# Nanobody substitutions against a bacterial SnoaL-like protein

The target is a bacterial SnoaL-like domain-containing protein: MMTIPEPIRRFVEATNAGDTDAFLDTFADDAFLSDWGRDFHGRGQIARWNQSDNIGVKSNLRIVRIAAAEGTYRVRIAVKGKGFNGEGDMTFTLDGDRIASLVIA

The starting binder and first reference is a nanobody, numbered sequentially along its chain: QLQLVESGGGLVQAGGSLRLSCTASGSVIILGWFRQGPGKEREFVASIRVASGITYYVDSVKGRFTISRDNAKNTLYLQMNSLKSEDTAVYYCAARVLYGNSLESHWGKGTRVTVSS

Computed backbone of the complex, before any changes:
């Protein structure tokens, strides 16, 4: 039975709570986020993405399914909010209890 | 209502070229191409910001693929040069569209590209 990795669960919960500090804490200091080719390096740049595309547009996330393969977690996410609406794929890699990278498709 | 219609896929030999097209109408903010190879997850290929013209590419296609848009025709292109067998995939046109205060992603049905060695 597949369990949701703790950093991914915290990422979803923080987003849904609108808790920017908790959201940023889920990422490693040097984490990487890529959204349709827009690349964000480190928590500072990820905070800008969070404001423009995530918490700042009141995204609400629901995990549809999760699969693990070769050190990655592919997560199908349903999103509702004032920004993006629909389903998308988020591919996570982890560094310990933190997100090392997040690629959004 | 947004309609995304891809064309230009086909069979091509390694080292060859193809040009994909996609017609897209509406209040489109970002246009892009994604692809899904056999047994693989869908991956980002390239995007273009409609207002600024700024483009982005996945590293594996930089220098070989060029995304562009004809504003007059509302047509998105992907010029694919120096094709490799690893480029074999179904290619999807994608758009992020603004509906009032809501930004939504839309996907075409895809066009198949097969690169034979």

All structures and binding outcomes here are computed predictions, with no experiment behind them.

Round 1. Binder residues I30 and A94, which both pack against target W36, receive the substitutions I30E and A94F. The pair is predicted to disfavor binding. The variant has no reliable pose. A charge beside the tryptophan ring or crowding by the phenylalanine could be responsible.

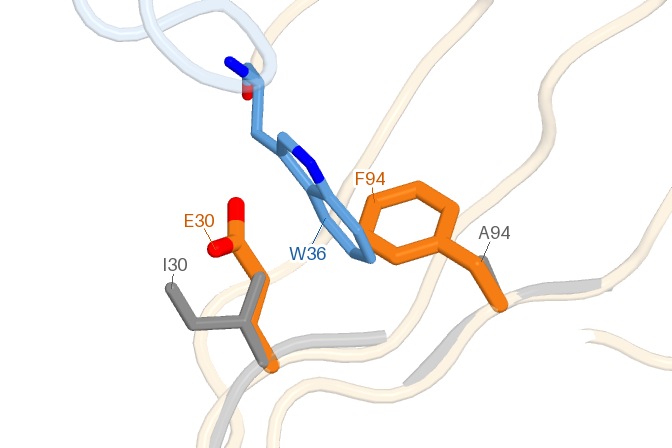
I30E and A94F overlaid on the reference pose near target W36, with old side chains gray, new ones orange and target residues blue. In every panel, a dashed line is a polar contact in that particular model; the text follows the consensus of the predictions, so the two can differ.

Round 2. R96Y replaces a binder arginine that forms a salt bridge with target D35 and lies against target W36. Predicted affinity decreases relative to the reference. The binder cannot be placed with confidence, plausibly because tyrosine offers no positive charge to the aspartate.

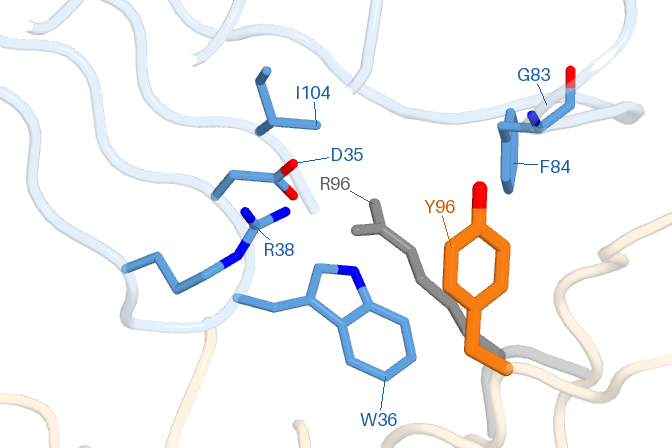
R96Y overlaid on the reference pose, with target residues including D35, W36 and R38.

Round 3. G32V adds a side chain where the binder's glycine only grazes target W36. Modelled binding deteriorates. No dependable pose emerges, and one possibility is that a branched side chain does not fit so close to the tryptophan.

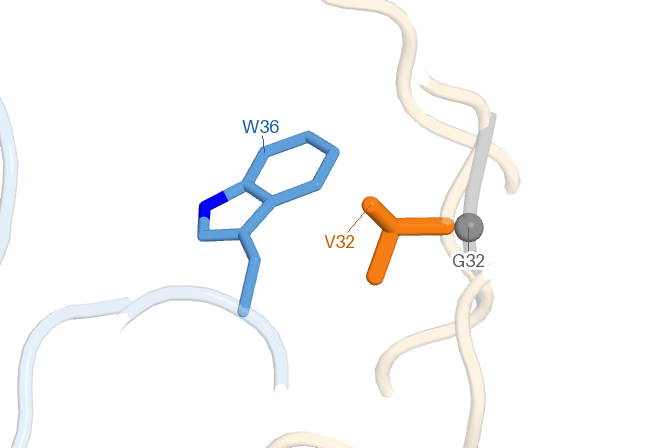
G32V overlaid on the reference pose beside target W36.

Round 4. I30M and G32D alter two binder neighbors of target W36, the first resting against it and the second at its fringe. The variant's predicted bond with the target is weaker than the reference's. Its placement is uncertain. Burying an aspartate near the ring would be costly, though the methionine may contribute too.

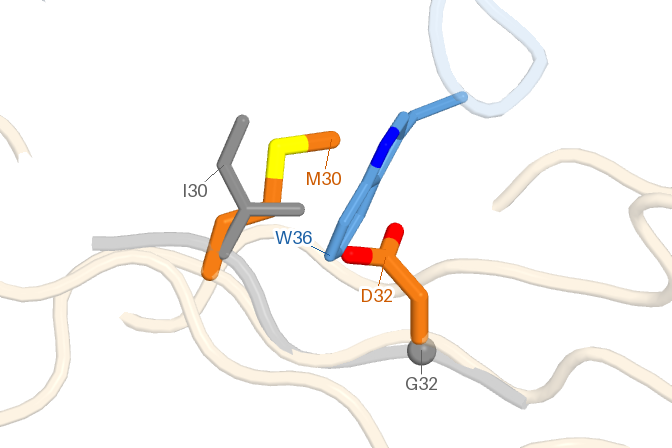
I30M and G32D overlaid on the reference pose beside target W36.

Round 5. S102H and L103K change adjacent binder residues. S102 hydrogen-bonds to target N85, while the L103 backbone pairs with that of target G83 and N85. Together the substitutions are predicted to favor binding, and the variant becomes the reference. H102 packs against target N85, and K103 keeps the backbone hydrogen bonds. The gain may come from the broader histidine surface or from lysine suiting a polar loop.

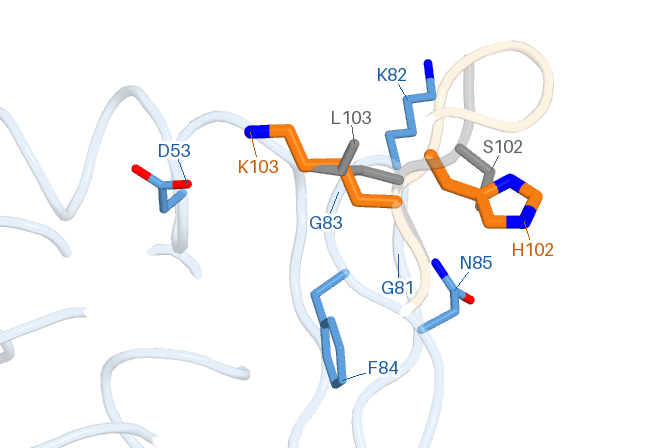
S102H and L103K with target D53 and the target loop from G81 to N85.

Round 6. A94R and R96L replace two binder residues that touch target W36, with R96 also bridging to target D35. Computed affinity falls below that of the reference. No convincing pose is found. An arginine at 94 apparently cannot stand in for the one removed, and it may also crowd the tryptophan.

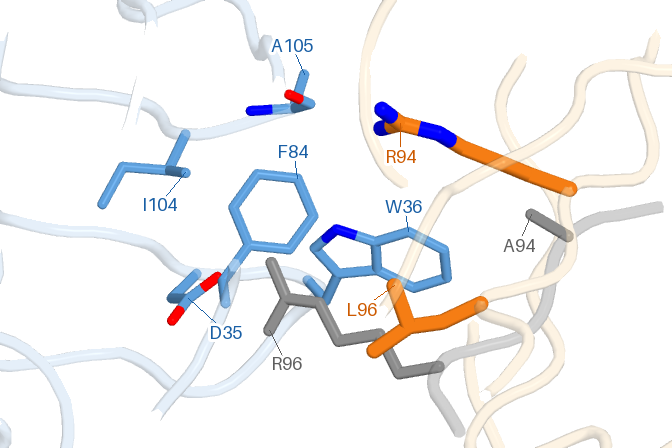
A94R and R96L with target D35, W36, F84, I104 and A105.

Round 7. R96K changes the binder's partner for target D35 and W36, and N101S changes a residue that brushes target K82 and G83. Predicted binding deteriorates. K96 retains the salt bridge and the packing, S101 meets target K58, and binder E104 gains contact with target G86. These contacts do not explain the loss. Arginine's flat charged group may suit the tryptophan better, but neither substitution is tested alone.

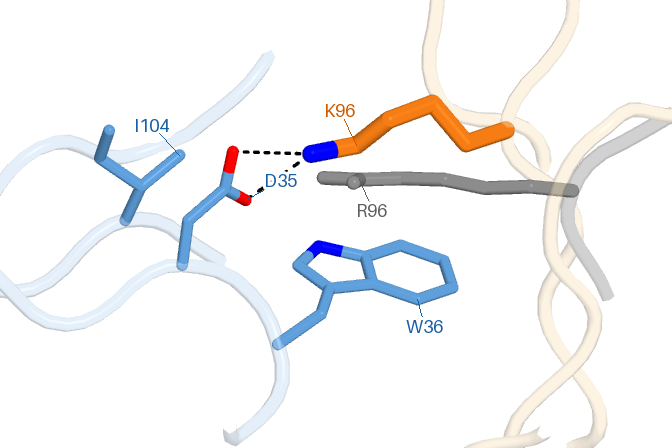
R96K with target D35, W36 and I104.

Round 8. R49E reverses the charge of a binder arginine that sits close to the similarly charged target R38. The bond with the target is predicted to be stronger, and R49E joins the reference. E49 makes only marginal contact with target R38, so relief of repulsion is a likelier cause than a new salt bridge.

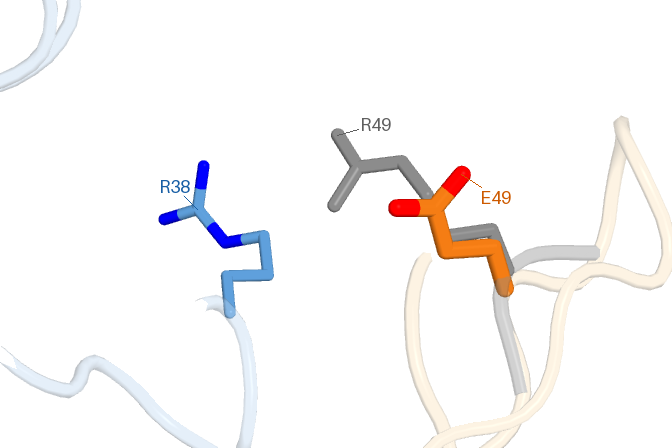
R49E beside target R38.

Round 9. R96A truncates the binder arginine that pairs with target D35, packs against target W36 and, in this reference, lies near the positive target R38. The substitution is predicted to disfavor binding. A96 still touches the tryptophan, but the pose shifts. Binder H102 meets target G86, and binder K103 and S105 gain backbone hydrogen bonds with target E87 and R76, respectively. These additions apparently do not make up for the lost salt bridge.

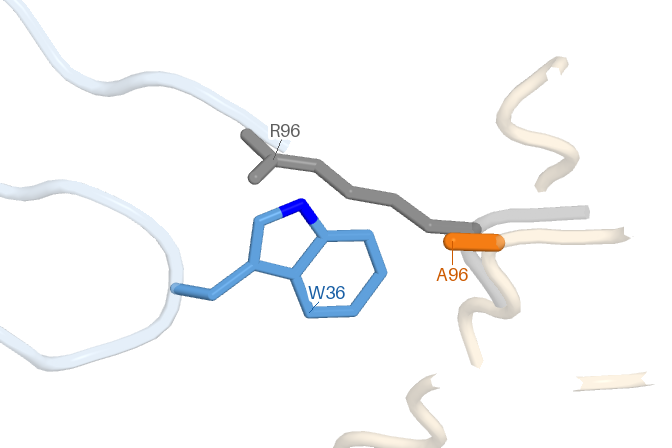
R96A near target W36, with the reference binder overlaid on the new pose.

Round 10. S47M replaces a binder serine that hydrogen-bonds to the backbone of target W36, and A94S replaces an alanine packed against the same residue. Predicted affinity drops far below the reference. The variant lacks a trustworthy pose. Methionine removes a hydroxyl and adds bulk, while serine brings polarity to a nonpolar contact, so either could do the damage.

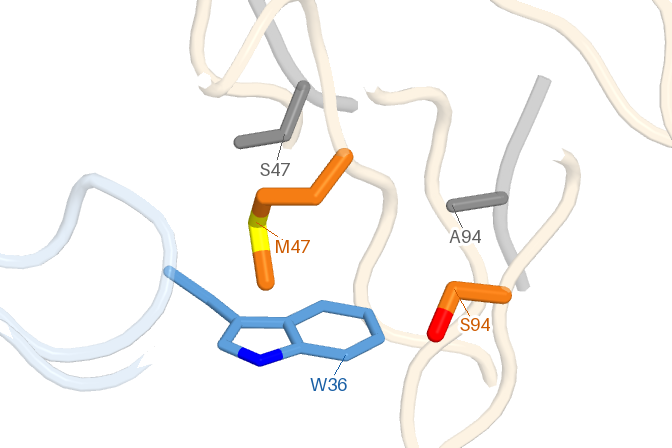
S47M and A94S around target W36.

Round 11. S47T changes only the binder serine bonded to the backbone of target W36. Modelled binding remains comparable, and the reference keeps serine. T47 preserves the hydrogen bond, and both it and binder S105 now pack against the tryptophan. The hydroxyl seems to be what matters, since the extra packing brings no clear benefit.

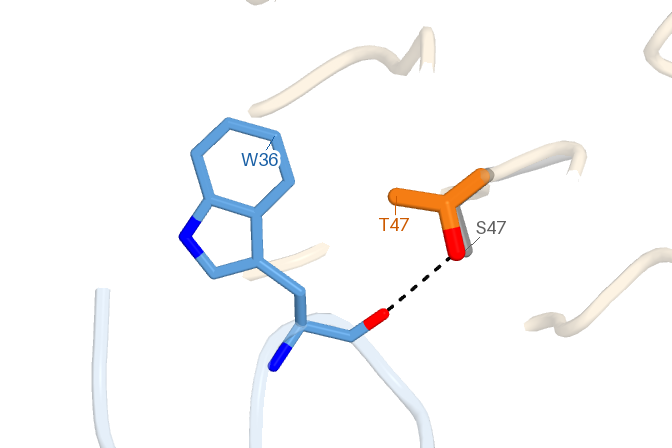
S47T beside target W36.

Round 12. Y56L replaces a binder tyrosine lying across target G37 and R38, and S105Y enlarges a serine that rests on target F84. The computed bond with the target is far weaker than in the reference. No pose can be assigned reliably. Loss of the ring at 56, crowding at 105 or both could account for this.

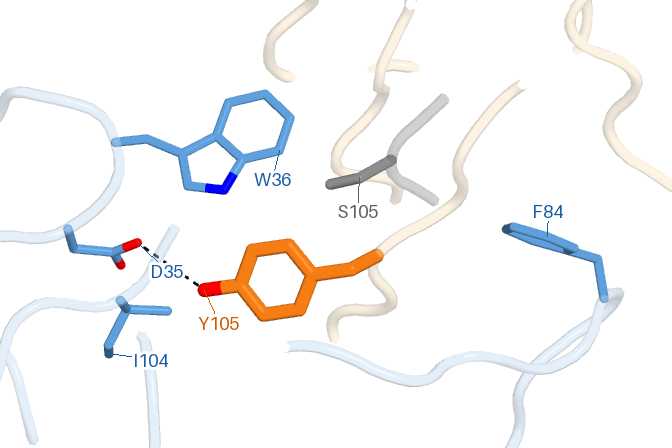
S105Y with target D35, W36, F84 and I104.

Round 13. Y56Q replaces the binder tyrosine over target G37 and R38, this time with no accompanying change. It is predicted to disfavor binding. Q56 still reaches target G37 but loses target R38, which suggests that a broad aromatic face covers this stretch better than a flexible amide.

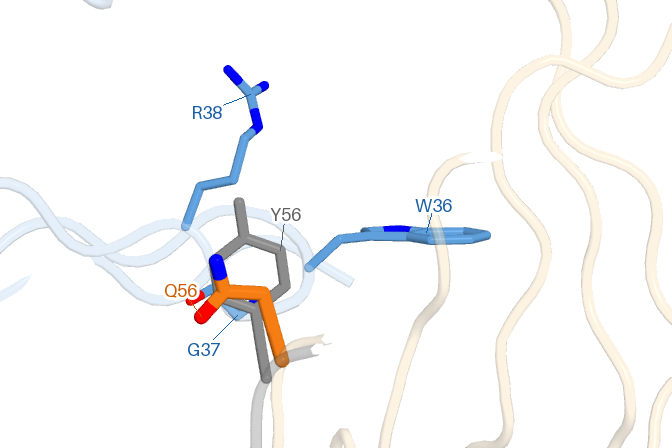
Y56Q with target W36, G37 and R38.

Round 14. H102Q exchanges the binder histidine that packs against target N85. Expected affinity decreases relative to the reference. Q102 touches the same asparagine, so the contacts leave the difference unexplained. The rigid ring may simply fit better.

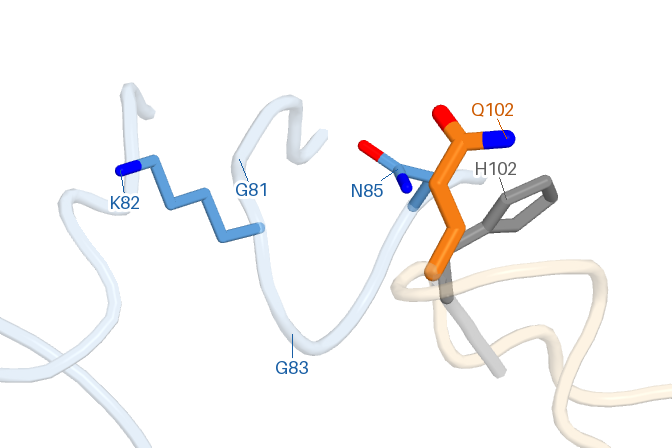
H102Q with target G81, K82, G83 and N85.

Round 15. I30H and A95R alter one binder residue that packs against target W36 and another that scarcely reaches it. Predicted binding deteriorates. H30 keeps the packing and R95 stays peripheral, so no lost contact accounts for the result. Greater polarity at 30 is a possible cause, as is strain from fitting arginine into the nanobody fold.

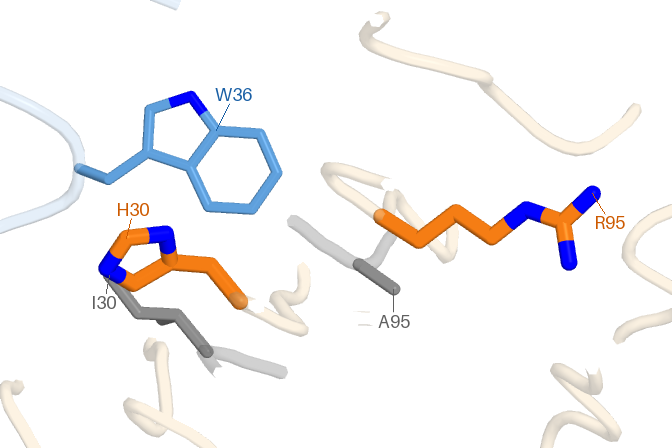
I30H and A95R near target W36.

Round 16. L31W enlarges a binder leucine that has no consistent contact with the target. The variant's bond with the target is predicted to be far stronger, and it becomes the reference. W31 only skims target W36, so direct contact does not explain the gain. The new ring may steady the binder loop that carries I30.

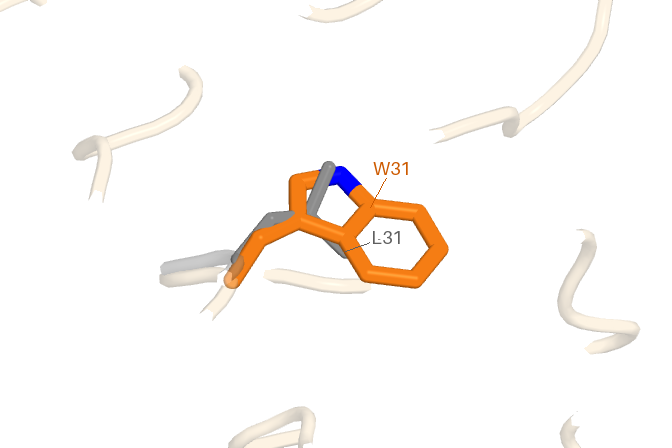
L31W on the binder, with no target residue close enough to be drawn.

Round 17. I30L swaps the binder isoleucine against target W36 for its isomer. The predicted influence on binding is neutral, and the reference keeps isoleucine. L30 packs against the same tryptophan, suggesting that either branching pattern serves in an aliphatic side chain of this size.

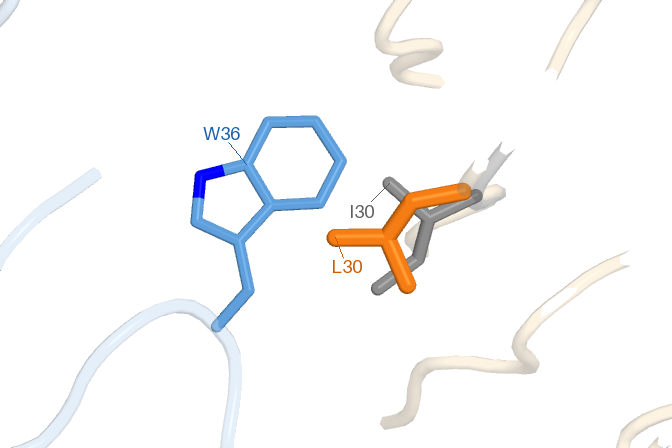
I30L beside target W36.

Round 18. R96Y is made in the current reference, where the binder arginine still bridges to target D35, touches target W36 and sits near target R38. Predicted affinity decreases sharply. Y96 packs against target W36 and F84, but the salt bridge is gone. Aromatic contact appears unable to replace the charge pair, in keeping with round 2.

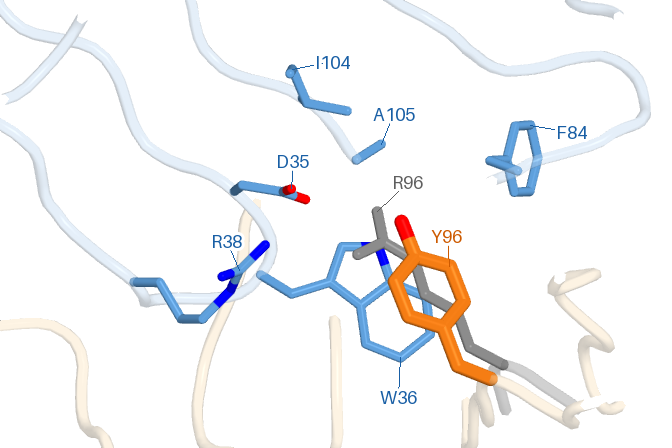
R96Y with target D35, W36, R38, F84, I104 and A105.

The best design overall is the round 16 variant, which carries L31W, R49E, S102H and L103K. Its interface is modelled with confidence, and it is predicted to bind far better than the starting nanobody.

Its sequence is: QLQLVESGGGLVQAGGSLRLSCTASGSVIIWGWFRQGPGKEREFVASIEVASGITYYVDSVKGRFTISRDNAKNTLYLQMNSLKSEDTAVYYCAARVLYGNHKESHWGKGTRVTVSS

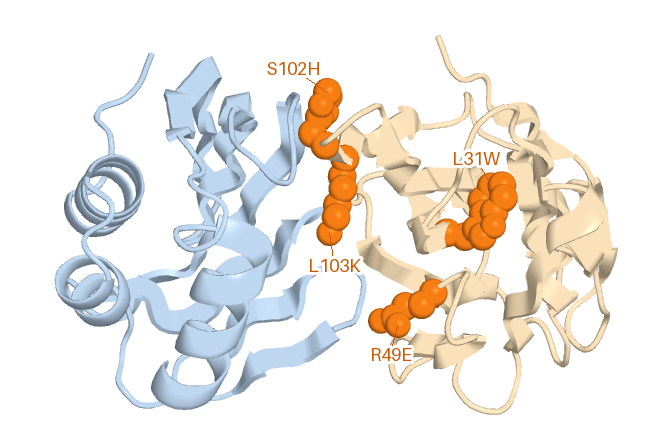
The whole final complex, with the target pale blue, the binder pale orange and side chains that differ from the start as orange spheres.

The predictions favor a binder that surrounds target W36 with nonpolar surface, supplied here by I30, F34, F44 and A94. Binder position 30 accepts isoleucine or leucine, and position 47 suits a small hydroxyl side chain, serine or threonine, that bonds to the tryptophan's backbone. Arginine is preferred at binder position 96, where it pairs with target D35, and every variant that replaces it fares worse.

Around this center, the predictions favor tyrosine at binder position 56 over target G37 and R38, and glutamate in place of arginine at 49. Along the target loop from G83 to N85, they favor histidine at binder position 102 alongside K103, which makes backbone hydrogen bonds and joins binder S105 against target F84. Binder E41 forms a salt bridge with target R74, although its contribution is untested. Tryptophan at binder position 31 is strongly favored, probably for an indirect reason.

The changes to avoid, on these predictions, are losing the salt bridge to target D35, returning a positive charge to binder position 49, and giving up the rings at 56 or 102. Bulky or polar replacements near target W36, at binder positions 30, 32 and 94, also look unfavorable, though apart from G32V that evidence comes from paired substitutions.